The target is threonine-phosphate decarboxylase from Pseudomonadota, possibly just one domain of the enzyme.

Target sequence: MLADRPAQHLQRQRLLIDSARLQQLLTVNGLEPSGGCALFQRVELANAAQLHGFLAERGVLVRLFNTPPGIRFGLPADEPGWQRLARGLSDFQQRYK

Starting nanobody (VHH), numbered sequentially along the chain: QVQLVESGGGSVQAGGSLRLSCAASGRTFSRYAMAWFRQAPGKERENVAVILPIGGGAYYAESVKGRFTISRDNAKNTVYLQMNSLKPEDTAVYYCAAWDPLSGLTGSSVPEFYWGQGTQVTVSS

Here is the predicted structure of the unmutated complex.
């Protein structure tokens, strides 16, 4: 049985849940994570700058890399952030599928 | 409702291998992320590996990377943990876990997180 306080256990479990959520969200929207950790996922794609601008217009701020072109996605801070990310990725895939 | 039953634990000498299985019951297996956790006596339960639903990837704790492999067989509703090059430090009760990683994206919801009963792995030197 775990010896930790319930709050610490829930925080570690929550990070795992959110990390899996991010990875799966990227995957179902046609983006393949190339690496990452519990706090972020990196995706390499040729049109990274286009995706970055598309997401920024929709209130989703991600980190753009140019060499090689890619985006680093962090965990949204709250449920509205998750909803904006999900919608933005879905709209991007639909538009450029 | 997802029920998880682990099997395949046992005793093995250091350097040996074991394969754990986790059979899932329920109609939504393909939607679930599956994970292995372990807990050694006097220590916190820790994540060992995660495998995302079909189309997703796998994640490993640094301490097992390169030695352990998680996989899933959707026809048998089963997730596996292949454990190679076992060390005494791998001795623990291993637990299977499942949850839907996209739960709540269409509105408010509480994540459902399911646990198995655990299976003992003992690695002697």
């Amino acid at each position: 049985m775990l010896a930790d306080r319930p709050a610490q256990h829930l925080q570690r479990q929550r990070l795992l849940i959110d990390s899996a959520r991010l990875q799966q969200l990227l995957t179902v929207n046609g983006l393949e994570p190339s690496g990452g950790c519990a706090l972020f996922q990196r995706v390499e794609l040729a049109n990274a700058a286009q995706l970055h601008g598309f997401l920024a217009e929709r209130g989703v701020l991600v980190r753009l890399f140019n060499t090689p072109p890619g985006i680093r996605f962090g965990l949204p801070a709250d449920e509205p952030g998750w909803q904006r990310l999900a919608r933005g990725l879905s709209d991007f895939q639909q538009r450029y599928k | 409702q997802v029920q998880l039953v682990e099997s395949g634990g046992g005793s093995v000498q250091a350097g040996g291998s074991l394969r754990l299985s986790c059979a899932a019951s329920g109609r939504t297996f393909s939607r679930y992320a599956m994970a292995w956790f372990r807990q050694a006596p006097g220590k916190e339960r820790e994540n060992v590996a995660v495998i995302l639903p079909i189309g997703g990837g796998a994640y490993y704790a640094e301490s097992v990377k390169g030695r352990f492999t998680i996989s899933r067989d959707n026809a048998k509703n089963t997730v596996y943990l292949q454990m190679n090059s076992l060390k005494p430090e791998d001795t623990a009760v291993y637990y299977c876990a499942a949850w839907d990683p996209l739960s709540g994206l269409t509105g408010s919801s509480v994540p459902e997180f399911y646990w198995g009963q655990g299976t003992q792995v003992t690695v002697s030197s």

All structures and binding outcomes here are computational estimates, and none has been measured.

What happens when the binder takes Leu52Arg in CDR2 together with Phe113Ser in CDR3?

Prediction: The variant underperforms the starting design in silico, and no reliable pose emerges. In the parent, Leu52 rests against the target's Ala20 and Gln23, while Phe113 covers Ile17 on the same helix. A charged arginine and a small serine probably replace these nonpolar contacts poorly, though either could be responsible.

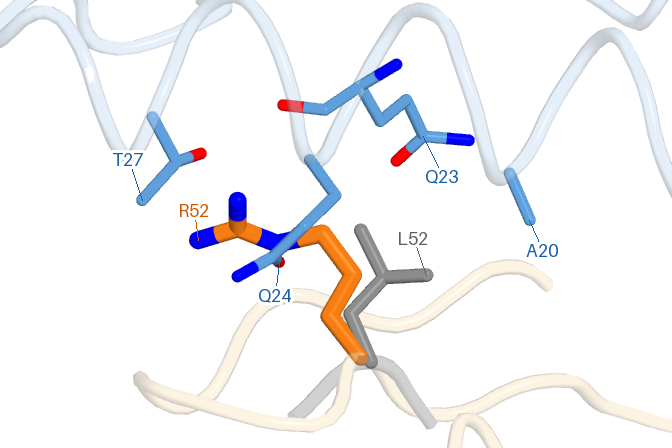
Leu52Arg laid onto the parent's pose near Ala20, Gln23, Gln24 and Thr27, with the old side chain gray, the new one orange and target residues blue. Dashes in these pictures mark polar contacts in a single prediction; a bond that most other predictions lack is treated as absent in the text.

How does the starting design respond to Ile54Val in CDR2, with Pro101Asn and Gly104Arg in CDR3?

Prediction: The modelled interaction gets weaker, and the binder's position becomes uncertain. Pro101 had lain against the target's Ala20 and Gln24, whereas Ile54 only grazed Gln24, and Gly104 brushed Arg21 and Glu79. Exchanging both a rigid proline and a flexible glycine may reshape CDR3, but the three effects cannot be separated.

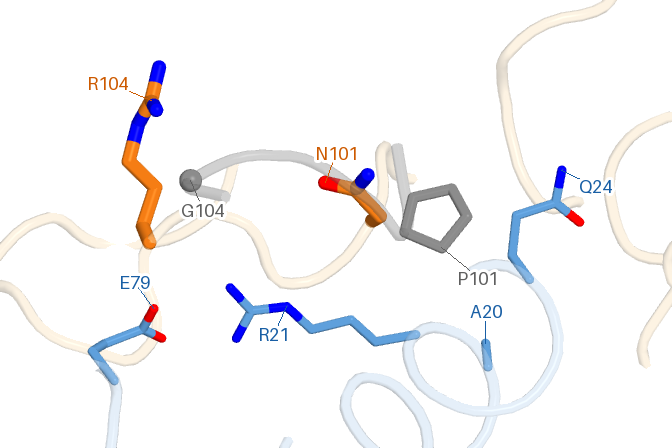
Pro101Asn and Gly104Arg laid onto the parent's pose beside target Ala20, Arg21, Gln24 and Glu79.

What about Pro53Ser in CDR2 paired with Leu105Ile in CDR3?

Prediction: The score is essentially unchanged, so the parent stays. Ser53 hydrogen-bonds to the target's Gln24, which proline simply leaned against. Ile105 skims Arg21, as leucine did, and now Glu79 too. Elsewhere, the binder's Ile54 settles against Gln24, while its framework Phe37 loses target Leu16. These small exchanges appear to cancel.

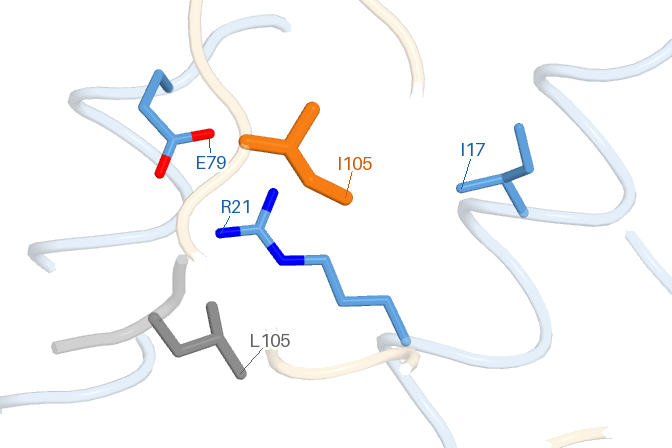
Leu105Ile near target Ile17, Arg21 and Glu79, with the old binder laid onto the new pose.

Suppose the binder receives Leu52Asn, Pro101Trp and Leu102Met at once. How does it fare?

Prediction: This is a predicted loss, with no dependable placement on the target. Leu52 and Pro101 both met the target's Ala20, and Leu102 in CDR3 nestled among Gln24, Leu25 and Val28. Asparagine adds polarity, tryptophan adds bulk and methionine trades a branched side chain for a flexible one. Any of these might disturb the fit along the helix.

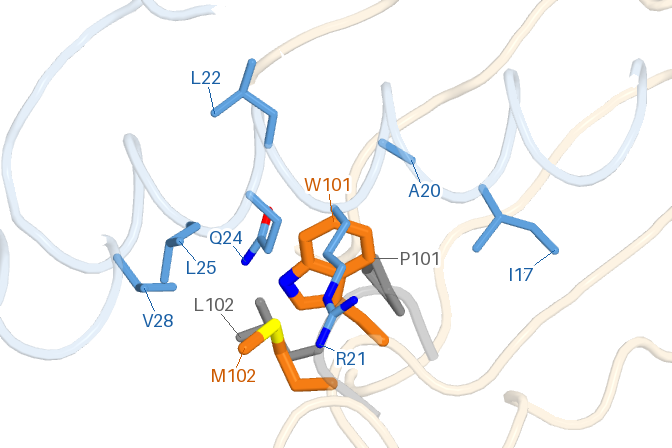
Pro101Trp and Leu102Met laid onto the parent's pose, with target residues including Ala20, Arg21, Gln24, Leu25 and Val28.

What if the same two CDR3 positions change through Pro101Gln and Leu102Thr?

Prediction: The variant is inferior by the score, and its pose is unresolved. The parent's proline and leucine form a continuous nonpolar surface against the target, from Ala20 to Val28. Glutamine frees the backbone that proline constrained, and threonine is shorter and more polar than leucine, so both plausibly loosen that cover.

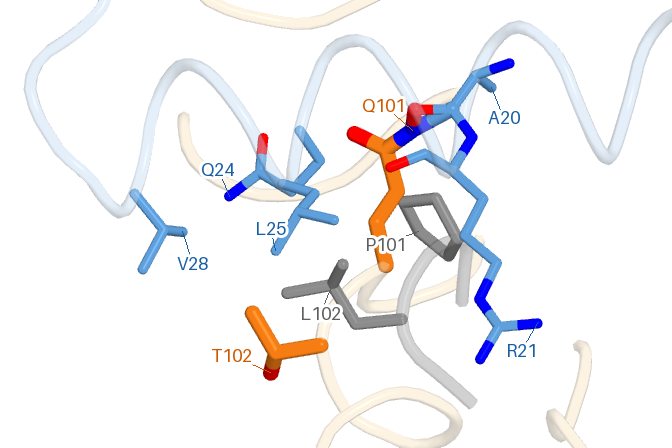
Pro101Gln and Leu102Thr beside target Ala20, Arg21, Gln24, Leu25 and Val28.

How does Leu52Phe, alone in CDR2, compare with the parent?

Prediction: The two are about level in silico, and the leucine is retained. Phe52 keeps the contacts with the target's Ala20 and Gln23 and extends to Ser19. The site seems to have room for a larger hydrophobic group, although the added contact brings no clear advantage.

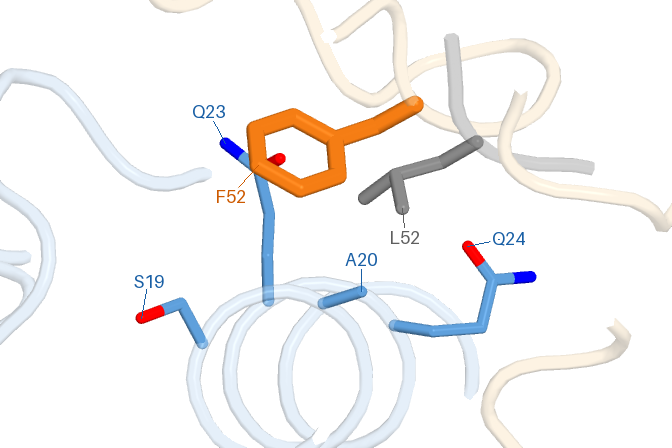
Leu52Phe next to target Ser19, Ala20, Gln23 and Gln24.

Further along CDR2, what does Gly56Leu do?

Prediction: It weakens the modelled interaction and leaves the binding arrangement in doubt. Gly56 made only glancing contact with the target's Thr27. Leucine may be too large for this spot, or the loop may need a backbone bend that glycine adopts more easily than other residues.

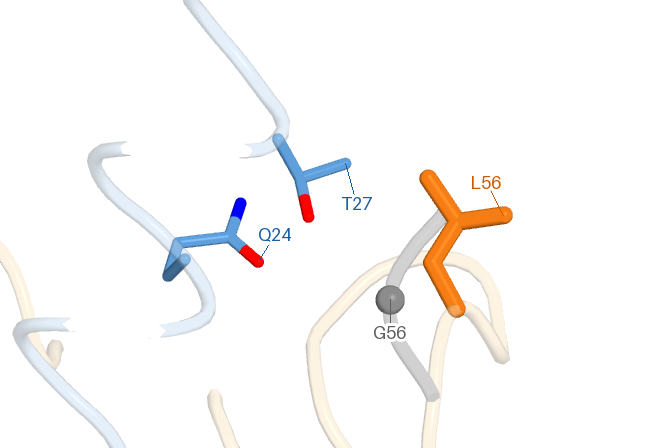
Gly56Leu near target Gln24 and Thr27.

Back in CDR3, what is the effect of Leu102Tyr by itself?

Prediction: The variant underperforms in silico and cannot be placed with confidence. Leu102 sat against the target's Gln24, Leu25 and Val28. Tyrosine's long, flat ring and polar hydroxyl probably match this largely aliphatic patch less well than a compact, branched side chain does.

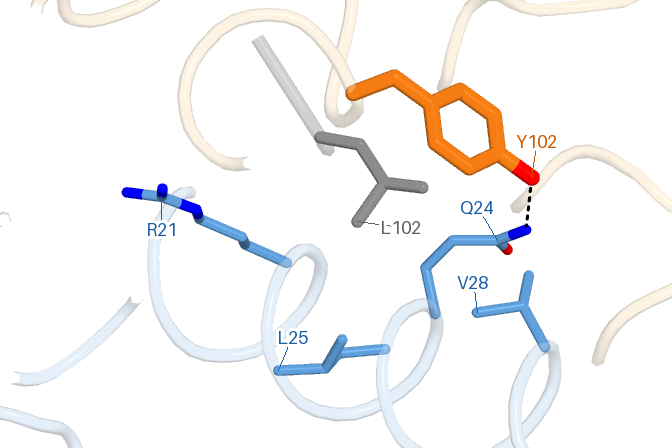
Leu102Tyr among target Arg21, Gln24, Leu25 and Val28.

And what of Leu102Ser at the same position?

Prediction: Serine gives a predicted loss, again without a trustworthy pose. It is likely too short and polar to cover the target's Leu25 and Val28. Since both a larger and a smaller residue fall short, the site appears to favor leucine's particular mix of shape and hydrophobicity.

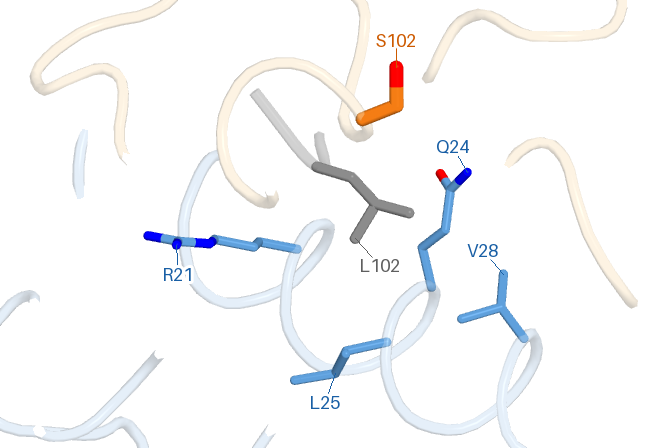
Leu102Ser with target Arg21, Gln24, Leu25 and Val28.

One residue along in CDR3, what comes of Ser103Ala?

Prediction: The variant outperforms the starting design in silico and becomes the parent. Ser103 had no consistent contact with the target, and Ala103 only brushes Arg21, but the whole pose shifts. The binder's Tyr59 gains target Leu16, and its Leu105 reaches Gln83 in another helical segment. Meanwhile Phe37 and Trp99 leave Leu16, and framework Glu44 loses its salt bridge to target Arg12. The benefit probably comes from this reseating more than from alanine's own contact.

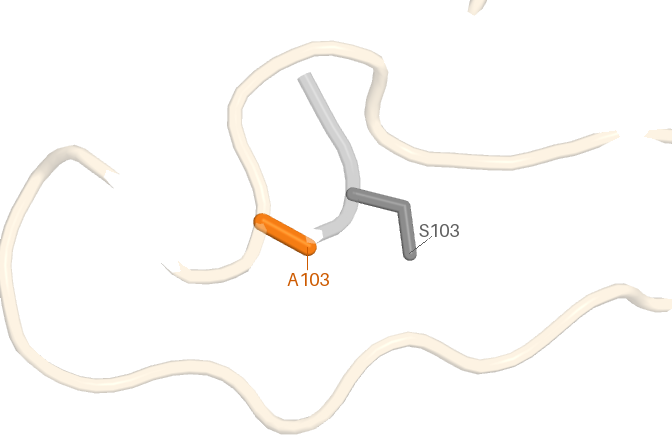
Ser103Ala, with no target residue close enough to be drawn.

With Ala103 in place, how do Pro53His and Leu102His fare together?

Prediction: The modelled interaction gets much weaker, and no convincing pose is found. Both original residues of the binder touched the target's Gln24, and Leu102 also covered Leu25 and Val28. A polar ring at 102 is a plausible cause given the earlier substitutions there, but this pair alone cannot establish it.

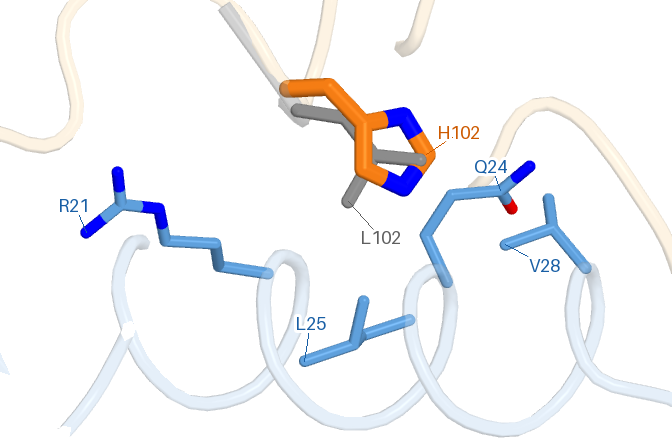
Leu102His laid onto the parent's pose by target Arg21, Gln24, Leu25 and Val28.

What follows from combining Trp99Phe and Val110Pro, both in CDR3?

Prediction: The result is a predicted gain, and both substitutions are carried forward. In the parent, Trp99 only grazed the target's Ile17, whereas the smaller Phe99 sits firmly against it. Neither valine nor proline at 110 makes a lasting target contact. The pose shifts again, bringing the binder's Pro101 against Arg21 and costing Tyr59 its packing with Gln23. A closer aromatic fit may help, as may a stiffer loop, but neither substitution is tested alone.

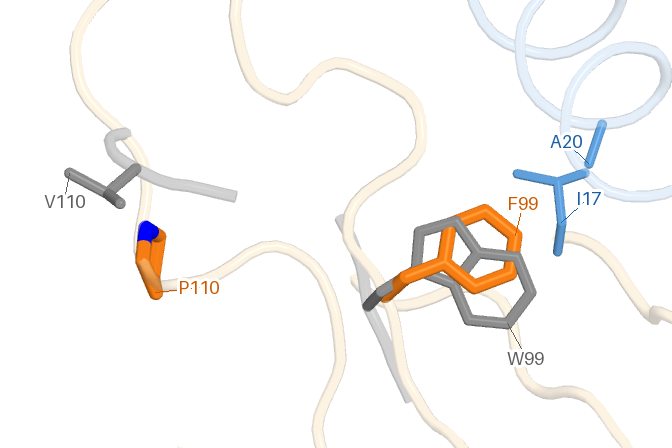
Trp99Phe and Val110Pro, shown with target Ile17 and Ala20.

How does this parent respond to Pro53Ala, Pro101Leu and Leu105Asp?

Prediction: The variant is far inferior by the score, with no well-defined pose. Pro53 had touched the target's Gln24. Pro101 lay against Arg21 and Gln24, with a backbone hydrogen bond to Arg21, and Leu105 spanned Arg21, Trp82 and Gln83. Leucine at 101 may alter the loop's shape. Aspartate at 105 could in principle pair with Arg21, but it removes a hydrophobic partner for Trp82. The individual costs remain unknown.

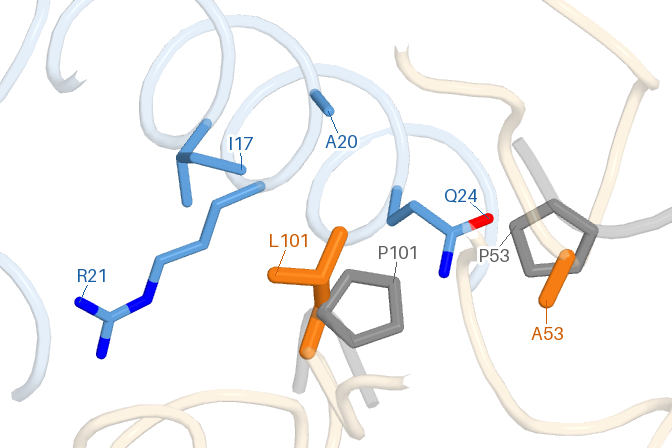
Pro101Leu and Pro53Ala near target Ile17, Ala20, Arg21 and Gln24.

What does Leu102His do without an accompanying substitution?

Prediction: It causes a large predicted loss, and the binder has no reliable placement. Histidine presumably cannot reproduce leucine's fit against the target's Gln24, Leu25 and Val28. This substitution could therefore account for the earlier Pro53His and Leu102His result by itself, although the parent has since changed.

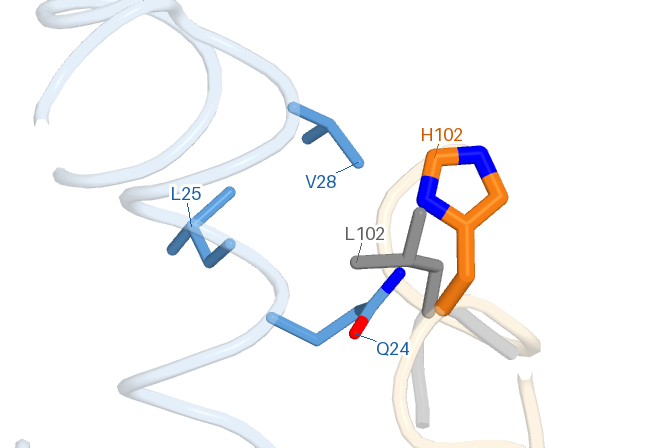
Leu102His facing target Gln24, Leu25 and Val28.

Turning to CDR2, what difference does Pro53Ile make?

Prediction: The modelled interaction holds about steady, and the parent is kept. Proline's contact with the target's Gln24 disappears, and isoleucine finds no regular partner in its place. That contact therefore seems dispensable: a residue can touch the target without contributing much.

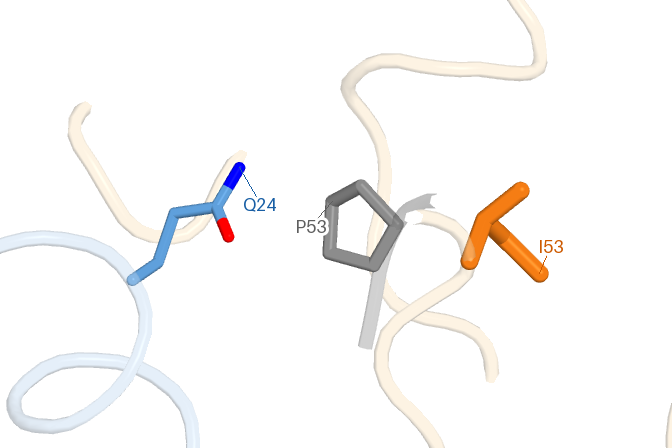
Pro53Ile beside target Gln24.

What happens when Pro53Ser and Gly55Tyr in CDR2 join Pro111Leu in CDR3?

Prediction: The variant is superior by the score, and all three substitutions enter the parent. Ser53 gives up proline's contact with the target's Gln24 and, unlike in the earlier serine variant, shows no hydrogen bond to it. Positions 55 and 111 previously had no stable contacts, but Tyr55 now skims Gln23, and Leu111 lightly meets Arg14 and Arg21. The binder's unchanged Ile54 also comes to rest on Thr27. Small adjustments in both loops may add up, though no single substitution can be credited.

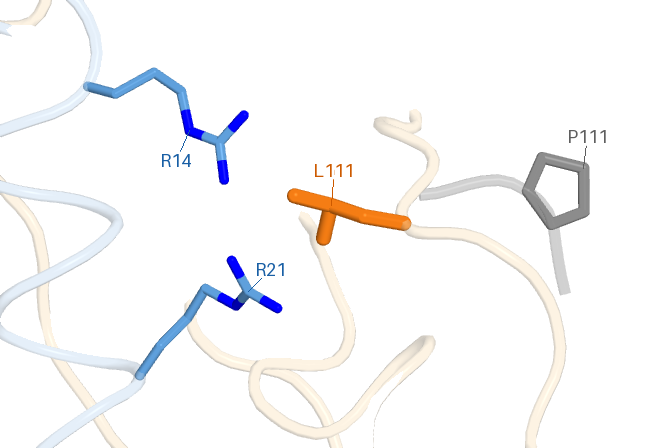
Pro111Leu near target Arg14 and Arg21, with the old binder laid onto the new pose.

Where do Leu52Ile, Pro101Asp and Leu111Gly take the design?

Prediction: The variant underperforms by a wide margin in silico, and its pose cannot be pinned down. Leu52 had covered the target's Ala20, Gln23 and Gln24, and isoleucine branches differently. Aspartate removes the proline ring that fitted against Arg21 and Gln24, while glycine removes the side chain that brushed Arg14 and Arg21. Every variant replacing Pro101 has lost ground, which makes it a suspect, but it has never been changed alone.

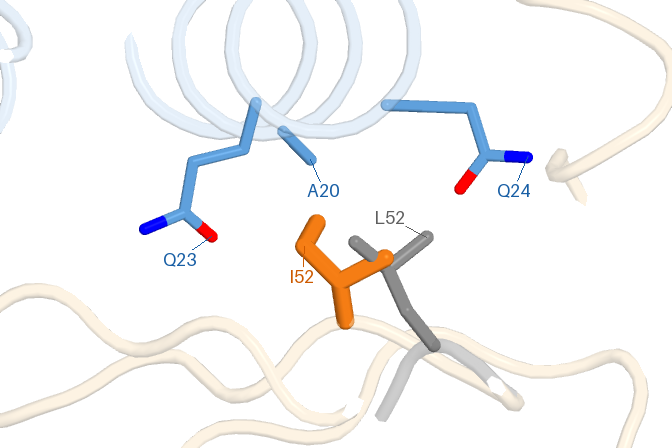
Leu52Ile alongside target Ala20, Gln23 and Gln24.

How do Gly57Lys and Tyr59Ala, both in CDR2, affect the binder?

Prediction: The modelled interaction gets weaker, so neither is adopted. Gly57 only grazed the target's Gln23, and Lys57 forms a new salt bridge with Glu32. Tyr59, however, had lain across Leu16, Ser19 and Ala20 while hydrogen-bonding to Gln23 and to Gln41 in a strand. Ala59 keeps just a faint contact with Leu16. The salt bridge probably cannot repay the loss of so much packing and hydrogen bonding.

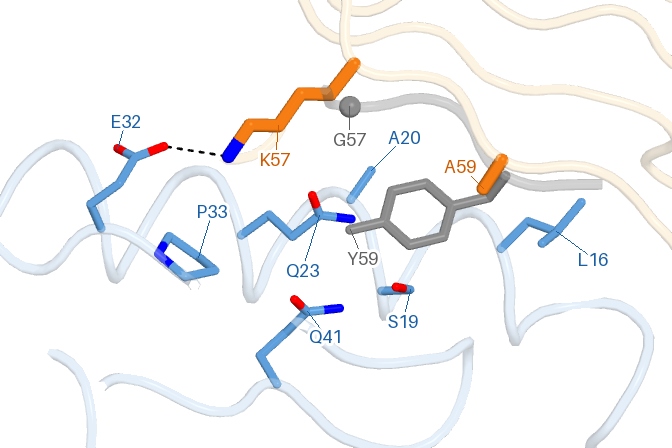
Tyr59Ala and Gly57Lys with target residues including Leu16, Ser19, Ala20, Gln23, Glu32 and Gln41.

The best design overall carries Pro53Ser, Gly55Tyr, Trp99Phe, Ser103Ala, Val110Pro and Pro111Leu. It far outperforms the starting nanobody in silico, and its interface is predicted with confidence.

Its sequence is: QVQLVESGGGSVQAGGSLRLSCAASGRTFSRYAMAWFRQAPGKERENVAVILSIYGGAYYAESVKGRFTISRDNAKNTVYLQMNSLKPEDTAVYYCAAFDPLAGLTGSSPLEFYWGQGTQVTVSS

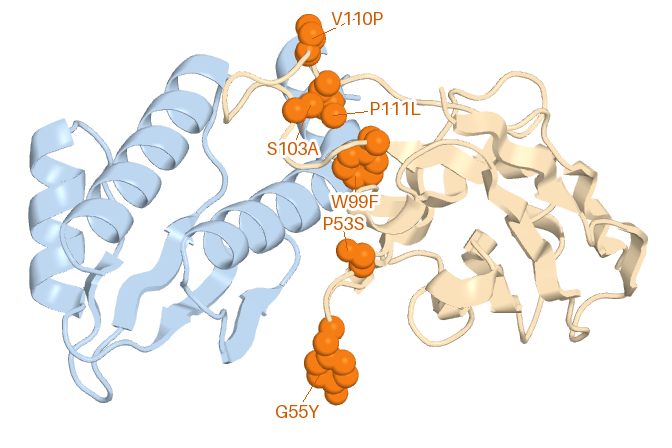
The whole final complex, with the target pale blue, the binder pale orange and side chains that differ from the start as orange spheres.

The predictions favor a binder that lays mostly nonpolar side chains along the target helix from Leu16 to Val28. In CDR3, that means leucine at 102 against Gln24, Leu25 and Val28, the preference best supported by single substitutions. Phe99 and Phe113 cover the target's Ile17, and Leu105 reaches from Arg21 to Trp82. Proline at 101 and alanine at 103 accompany a loop shape in which both hydrogen-bond to Arg21 through their backbones.

In CDR2, the predictions favor leucine or phenylalanine at 52 over the target's Ala20 and Gln23, with Ile54 reaching Thr27. Tyrosine suits 59, where it offers both a ring for packing and hydrogen bonds to Gln23 and Gln41. Position 53 is more forgiving, accepting serine or isoleucine. The binder's Val50 and framework Asn47 complete the cover of Leu16, and Glu44 hydrogen-bonds to the target's His9 and Gln13.

The computed results argue against polar or aromatic replacements at 102 and against a bulky residue such as leucine in place of Gly56. More tentatively, because the evidence comes from combined substitutions, they discourage replacing Pro101, putting polar or charged residues at 52, 105 or 113, and giving up Tyr59 in exchange for a salt bridge at the edge of the site.